Our target is a plasmid stabilization protein from Methylocystis: MTRKVAFSNATLRDLDEIFEYLAEQSQDLARARRLLDSILDHLEKIASFSTMFGRPRDELALGLRGFAYKKYVIYLRYEGKSLLVVNILHARRDAQALFGPEGGPSP

Our starting binder is this nanobody: QVQLQESGGGLVQAGGSLRLSCAASGSNVSINDAGWYRQAPGKQREFVAISMRIFAFYAGSVKGRFTISRDNAKNTVYLQMNSLEPEDTAVYYCNVNEDDDNYWGQGTQVTVSA

The predicted pose of the binder on its target:
Amino acid sequence: MTRKVAFSNATLRDLDEIFEYLAEQSQDLARARRLLDSILDHLEKIASFSTMFGRPRDELALGLRGFAYKKYVIYLRYEGKSLLVVNILHARRDAQALFGPEGGPSP
Amino acid sequence: QVQLQESGGGLVQAGGSLRLSCAASGSNVSINDAGWYRQAPGKQREFVAISMRIFAFYAGSVKGRFTISRDNAKNTVYLQMNSLEPEDTAVYYCNVNEDDDNYWGQGTQVTVSA
């Protein structure tokens, strides 16, 4: 069963921040494009599997799963026929601060 | 092999709007990775907006004012420019990336008067 990849508003903001950082730091838009393209291709590949990908991270938020990809951790939740990408964060970010008791992905 | 034709440039007063179009033609053309750049006299060409898959990315100076979009049926990329400022005056270039090849249009002049 192939799932449709969906993106939370938080993920859209994460991607915008990643692009801005890469474009500002390197002035090399080709590198930023390749990285984002790579992440998106990987997500489509994961969505093509019938099994759930990533480590359970229920301690951060119920149903949350996460896996590392390059310098990032991709957080996702399986929602029926959809694979919802909840956040894409730099691996050094404190996920506990984002997903704490009153935290978690916002609309 | 890929040819890009920009249109929609011109003279507009500050606060006005323009919509740029970039029609792509040629064999096996794809506009899934396309963008807009601009170059003011005496300055380096700078990134304005990129359309990539279902996402769009913008230079900080144009966020909230410019919108990139595309019509795959017409192989055309658009740049809607609102709240134009004199600092937006430049030649605007369309760019399409296909595999390892970069294609550029000849540019369209946008002039924003105070």

The site is mostly helical. Target F7, L12, L15, F19, L29, L36 and L40 offer hydrophobic surface, alongside basic R33 and R34 and acidic D16, E20, D37, D41 and E44. The nanobody covers much of it with CDR2, helped by framework residues, while CDR1 and CDR3 meet target R33. Numbering is sequential along each chain. The structures are computed rather than measured, so take every effect on binding as a prediction.

Each mutant is built on the best design so far, the incumbent, and compared with it.

## Mutant 1

We begin in CDR1 with D33E/A34E, which the model finds less likely to bind. Binder D33 forms a salt bridge with target R33; the longer glutamate loses it and sits near target D37, where repulsion is plausible. Binder position 34 hardly engages the target either way.

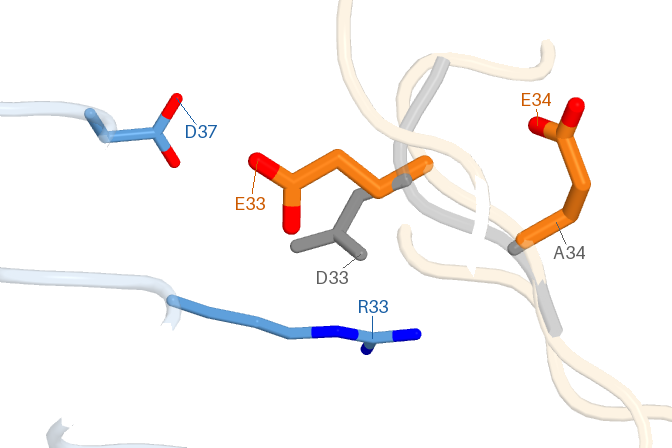
D33E/A34E near target R33 and D37, with old side chains gray, new ones orange and target residues blue. These views use one predicted model apiece and draw its polar contacts as dashes; some don't hold up in repeat predictions, and the text doesn't count them.

## Mutant 2

D33N/M52I is more likely to bind, by the model, and becomes the incumbent. Neutral N33 trades the salt bridge to target R33 for side-chain and backbone hydrogen bonds. In CDR2, I52 retains methionine's packing against target R33 and L36, though not D37. Shedding a negative charge near target D37 may help, but we cannot separate the replacements.

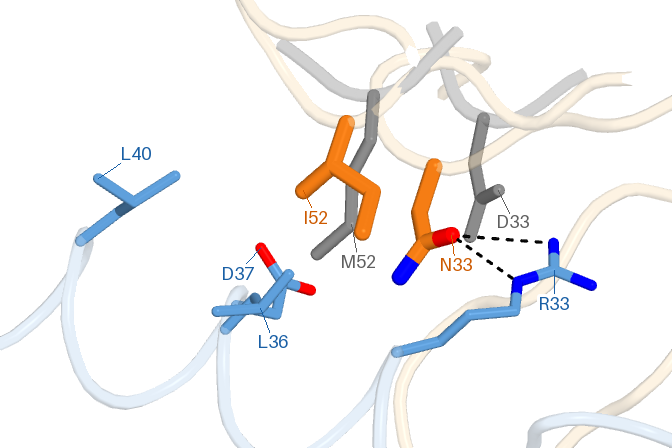
D33N/M52I beside target R33, L36, D37 and L40.

## Mutant 3

In CDR3, N95E/N97I leaves the predicted chance of binding about the same, so the incumbent stays. Binder position 95 turns its hydrogen bond with target R33 into a salt bridge, and position 97 extends its packing from that arginine to target A30 and R34. These apparent gains bring no clear benefit.

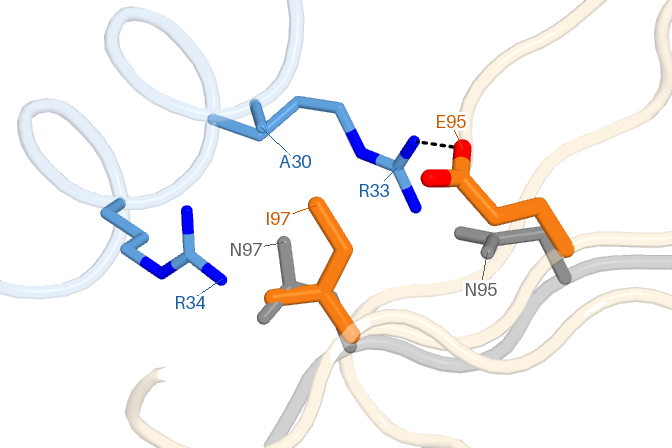
N95E/N97I with target A30, R33 and R34.

## Mutant 4

N33R/G35Y/R53W is far less likely to bind, according to the model. No reliable pose emerges, so we can only consider what is removed: binder N33, hydrogen-bonded to target R33, and binder R53, salt-bridged to target D37 and D41. Tyrosine could also crowd the space at binder G35 in CDR1.

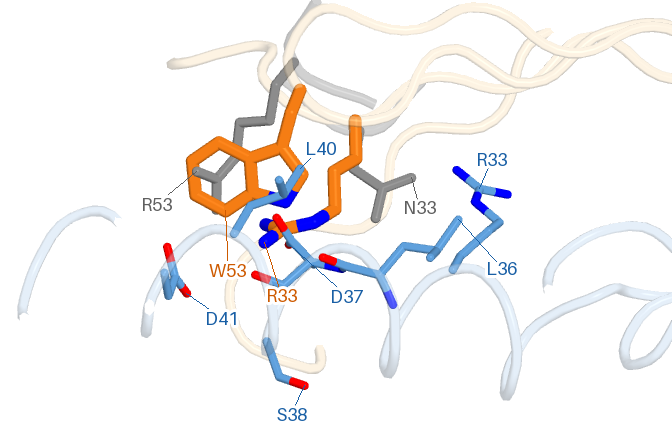
N33R and R53W laid onto the earlier design's pose, near target R33, D37, L40 and D41.

## Mutant 5

With I52V/F57Y/N95P, predicted binding becomes far less likely, and the nanobody cannot be placed with confidence. In the incumbent, F57 rests against target L15, F19 and L36, while I52 and N95 engage target R33. A hydroxyl in that hydrophobic patch, lost packing or proline's backbone constraint could each contribute.

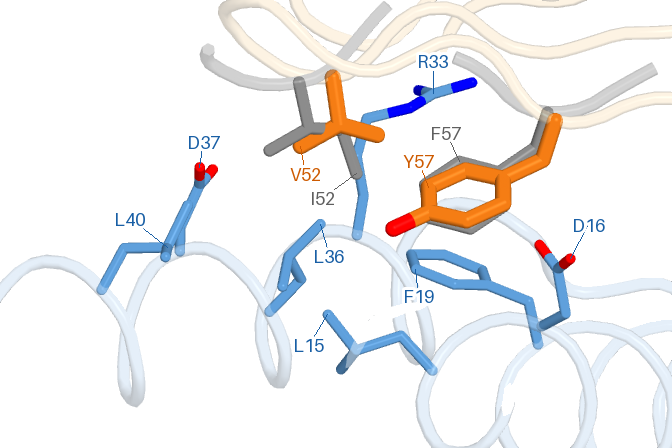
I52V and F57Y among target L15, F19, R33 and L36.

## Mutant 6

The model rates N33Q/R53F far less likely to bind and offers no dependable arrangement. Glutamine lengthens the amide side chain that meets target R33, and phenylalanine cannot reproduce arginine's salt bridges to target D37 and D41. We can suspect the lost charge, though it is not tested alone.

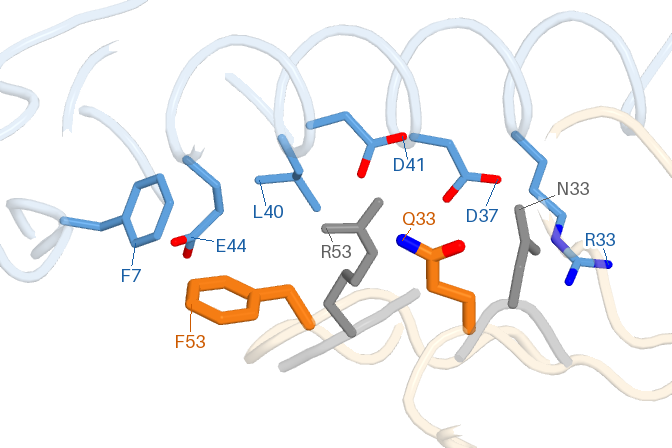
N33Q/R53F with target R33, D37, D41 and E44.

## Mutant 7

Next, I52T/F55W/V96L comes out far less likely to bind in the model, with its placement unresolved. Binder F55 lies among target F7, L12, L15 and L40, where tryptophan may be too bulky. Threonine makes binder position 52 more polar, while V96 in CDR3 has little contact to lose.

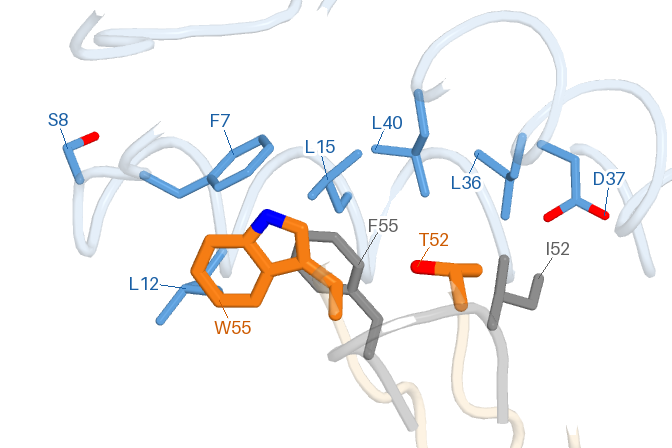
I52T and F55W near target F7, L12, L15, L36 and L40.

## Mutant 8

N33H/I52L lowers the modelled likelihood of binding. Histidine keeps the backbone hydrogen bond to target R33 and bonds to target D37. Leucine, however, keeps only target L36, and framework Y37 loses its hydrogen bond to target R33. A looser hold on that arginine may be the cost.

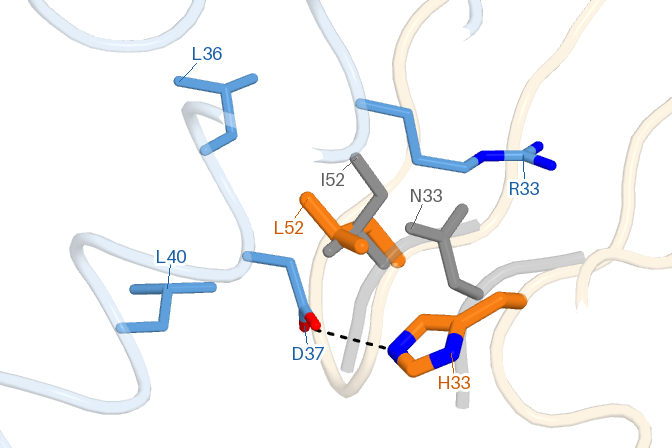
N33H/I52L beside target R33, L36, D37 and L40.

## Mutant 9

By the model, N33D/A34G/N97Q is less likely to bind. Aspartate gives up asparagine's hydrogen bonds to target R33 and brings negative charge near target D37, echoing the earlier glutamate. Binder Q97 only grazes the arginine that N97 rests against, and binder position 34 remains peripheral.

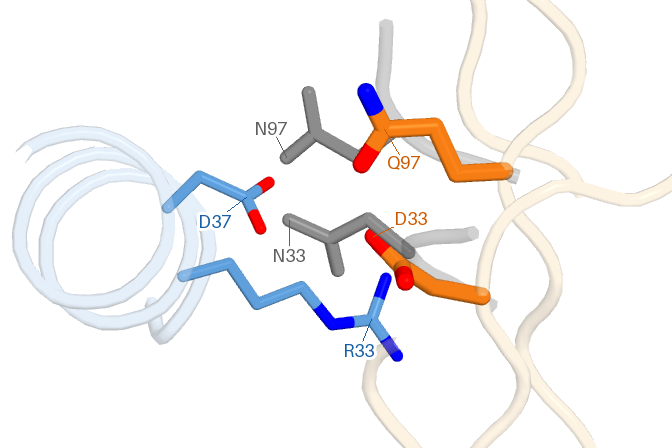
N33D and N97Q near target R33 and D37.

## Mutant 10

F57L/N95A makes binding less likely in the prediction. Leucine retains target L15 and F19 but loses L36, and alanine cannot supply asparagine's hydrogen bond to target R33. The nanobody shifts, and its N33 and Y37 also let go of that arginine, so the effects reach beyond the replaced residues.

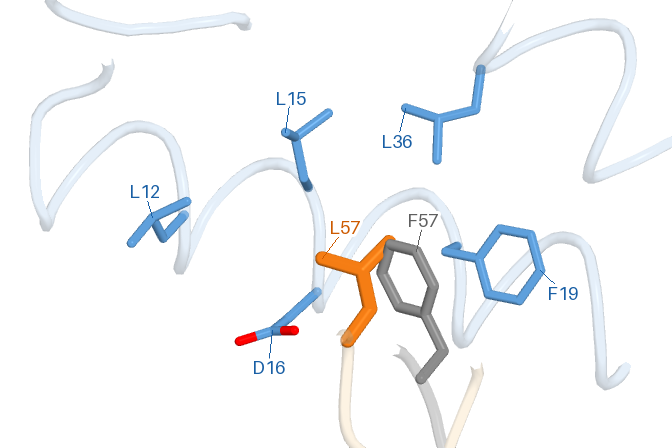
F57L among target L12, L15, D16, F19 and L36.

## Mutant 11

For N97F/D101V, the model says more likely to bind, and we carry both replacements forward. Where binder N97 touches just target R33, F97 also covers A30 and R34. A flat ring suits the long arginine side chains. Binder position 101 has no persistent contact before or after, though it could act indirectly.

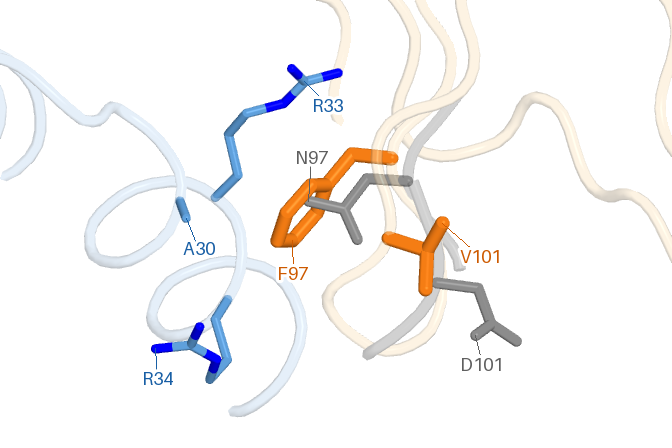
N97F/D101V with target A30, R33 and R34.

## Mutant 12

I52V/N95Q is predicted to be less likely to bind than this new incumbent. Glutamine preserves the hydrogen bond to target R33, but the smaller valine loses that residue and keeps only target L36. Binder N33 also loses its bond to the arginine's backbone, again suggesting that close fit here matters.

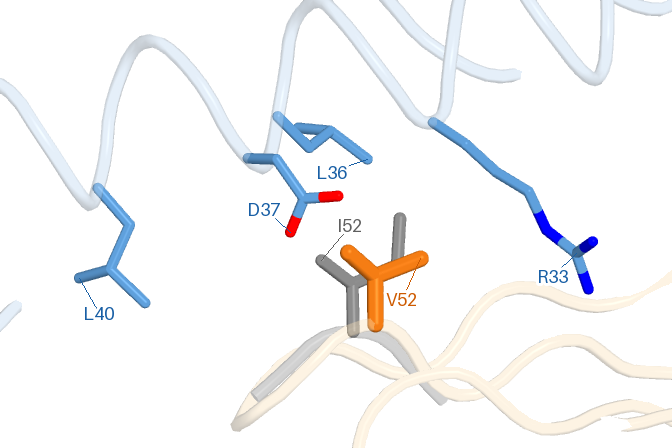
I52V beside target R33, L36, D37 and L40.

## Mutant 13

The computed chance of binding falls sharply with I54Y/N95Q. Binder I54 leans on target F7, whereas tyrosine finds no lasting contact. Q95 still bonds to target R33, but binder N33 and R53 lose hydrogen bonds to the target backbone. Since the previous mutant shares N95Q, tyrosine is the likelier source of the steeper fall.

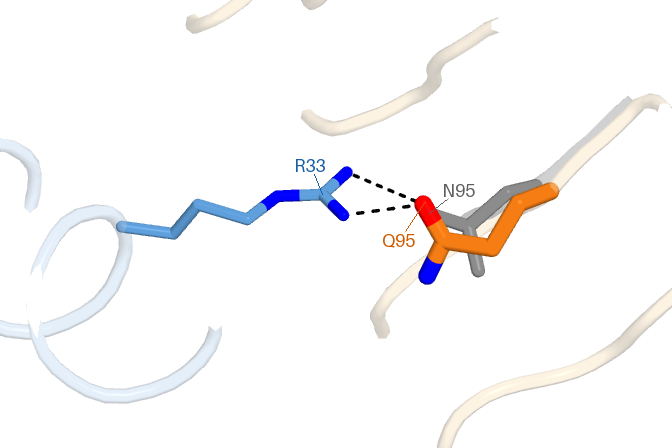
N95Q next to target R33.

## Mutant 14

I54R/F57N is about as likely to bind as the incumbent, by the model, and is not kept. Arginine exchanges packing against target F7 for a hydrogen bond to the backbone of target V5. Asparagine keeps target F19, loses L15 and L36, and hydrogen-bonds to D16 and E20. Polar contacts appear to offset lost hydrophobic ones.

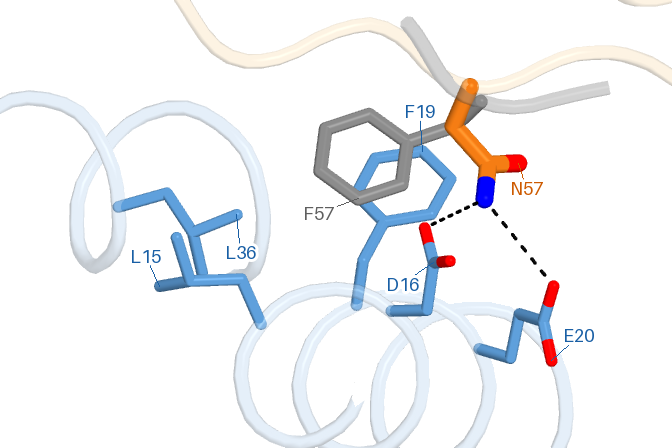
F57N among target L15, D16, F19, E20 and L36.

## Mutant 15

Back in CDR3, the model judges F97Y/N102Y less likely to bind. Y97 holds only target R34, while binder position 102, previously marginal, takes over target A30 and R33 and bonds to the A30 backbone. The rings may be competing for one surface.

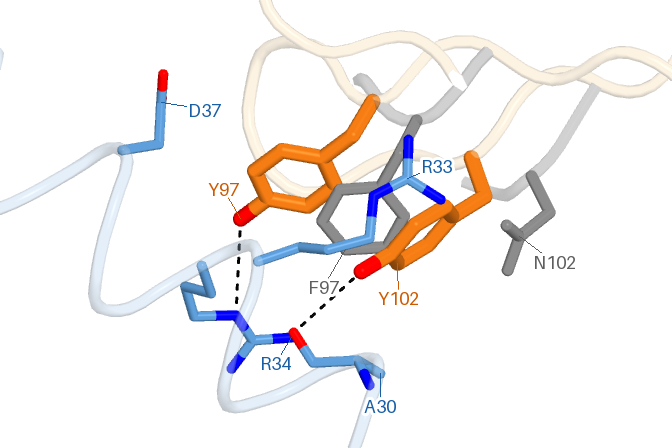
F97Y/N102Y with target A30, R33, R34 and D37.

## Mutant 16

I54V/F55L/E98Q raises the predicted likelihood of binding and becomes the incumbent. Valine keeps target F7; leucine keeps target L15 and L40 but releases F7 and L12. Binder position 98 makes no stable contact either way. Nearby, binder I52 gains packing against target D37, and R53 against target D41. Smaller neighbors may let CDR2 settle differently, although removing the charge of E98 could also help.

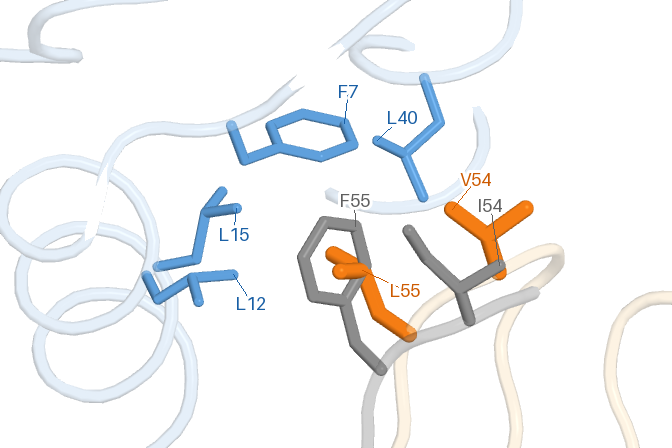
I54V and F55L near target F7, L12, L15 and L40.

## Mutant 17

With R53M/V54L, the nanobody is less likely to bind in the model. Methionine still touches target L40 but forfeits arginine's salt bridges to target D37, D41 and E44. Leucine, like valine, reaches target F7, so the missing positive charge is the more plausible explanation.

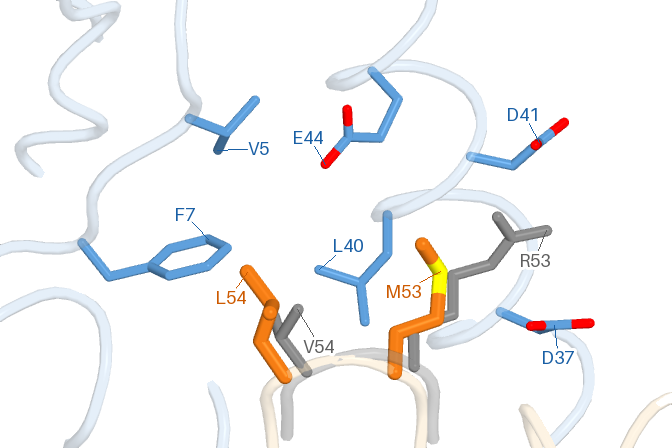
R53M/V54L beside target F7, D37, L40, D41 and E44.

## Mutant 18

A34Y/I52K is less likely to bind, the model predicts. Lysine gains salt bridges to target D37 and D41 but loses isoleucine's packing against target R33. Meanwhile, binder R53 loses its bridge to target D37 and its contact with L40, suggesting that the neighboring charges compete. Binder position 34 stays on the margin.

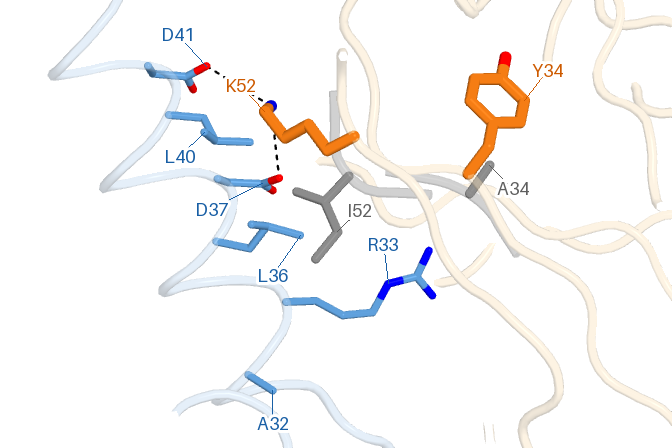
A34Y/I52K with target R33, L36, D37, L40 and D41.

## What this target wants

The best design carries D33N/M52I/I54V/F55L/N97F/E98Q/D101V. By the model, it is far more likely to bind than the start, and its interface is predicted with confidence.

Here is its sequence: QVQLQESGGGLVQAGGSLRLSCAASGSNVSINNAGWYRQAPGKQREFVAISIRVLAFYAGSVKGRFTISRDNAKNTVYLQMNSLEPEDTAVYYCNVFQDDVNYWGQGTQVTVSA

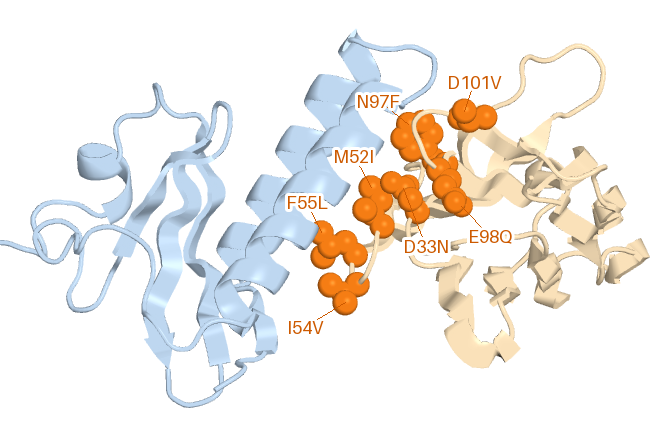
The whole final complex, with the target pale blue, the binder pale orange and side chains that differ from the start as orange spheres.

The predictions favor surrounding target R33. Binder N33, Y37 and N95 supply neutral hydrogen-bonding groups, while I50, I52 and F97 supply packing, with that ring extending to target A30 and R34. They also favor arginine at binder position 53, facing the acidic patch of target D37, D41 and E44.

For the hydrophobic surface, modest side chains suffice at binder positions 54 and 55, against target F7, L15 and L40. Binder F47 and F57 cover target F19, though a polar residue at 57 appears tolerable alongside I54R.

The predictions disfavor an acid at binder position 33, replacements at 52 that lose target R33, an uncharged residue at 53, and larger rings at 54 or 55. Because every mutant combines replacements, each of these preferences remains an inference.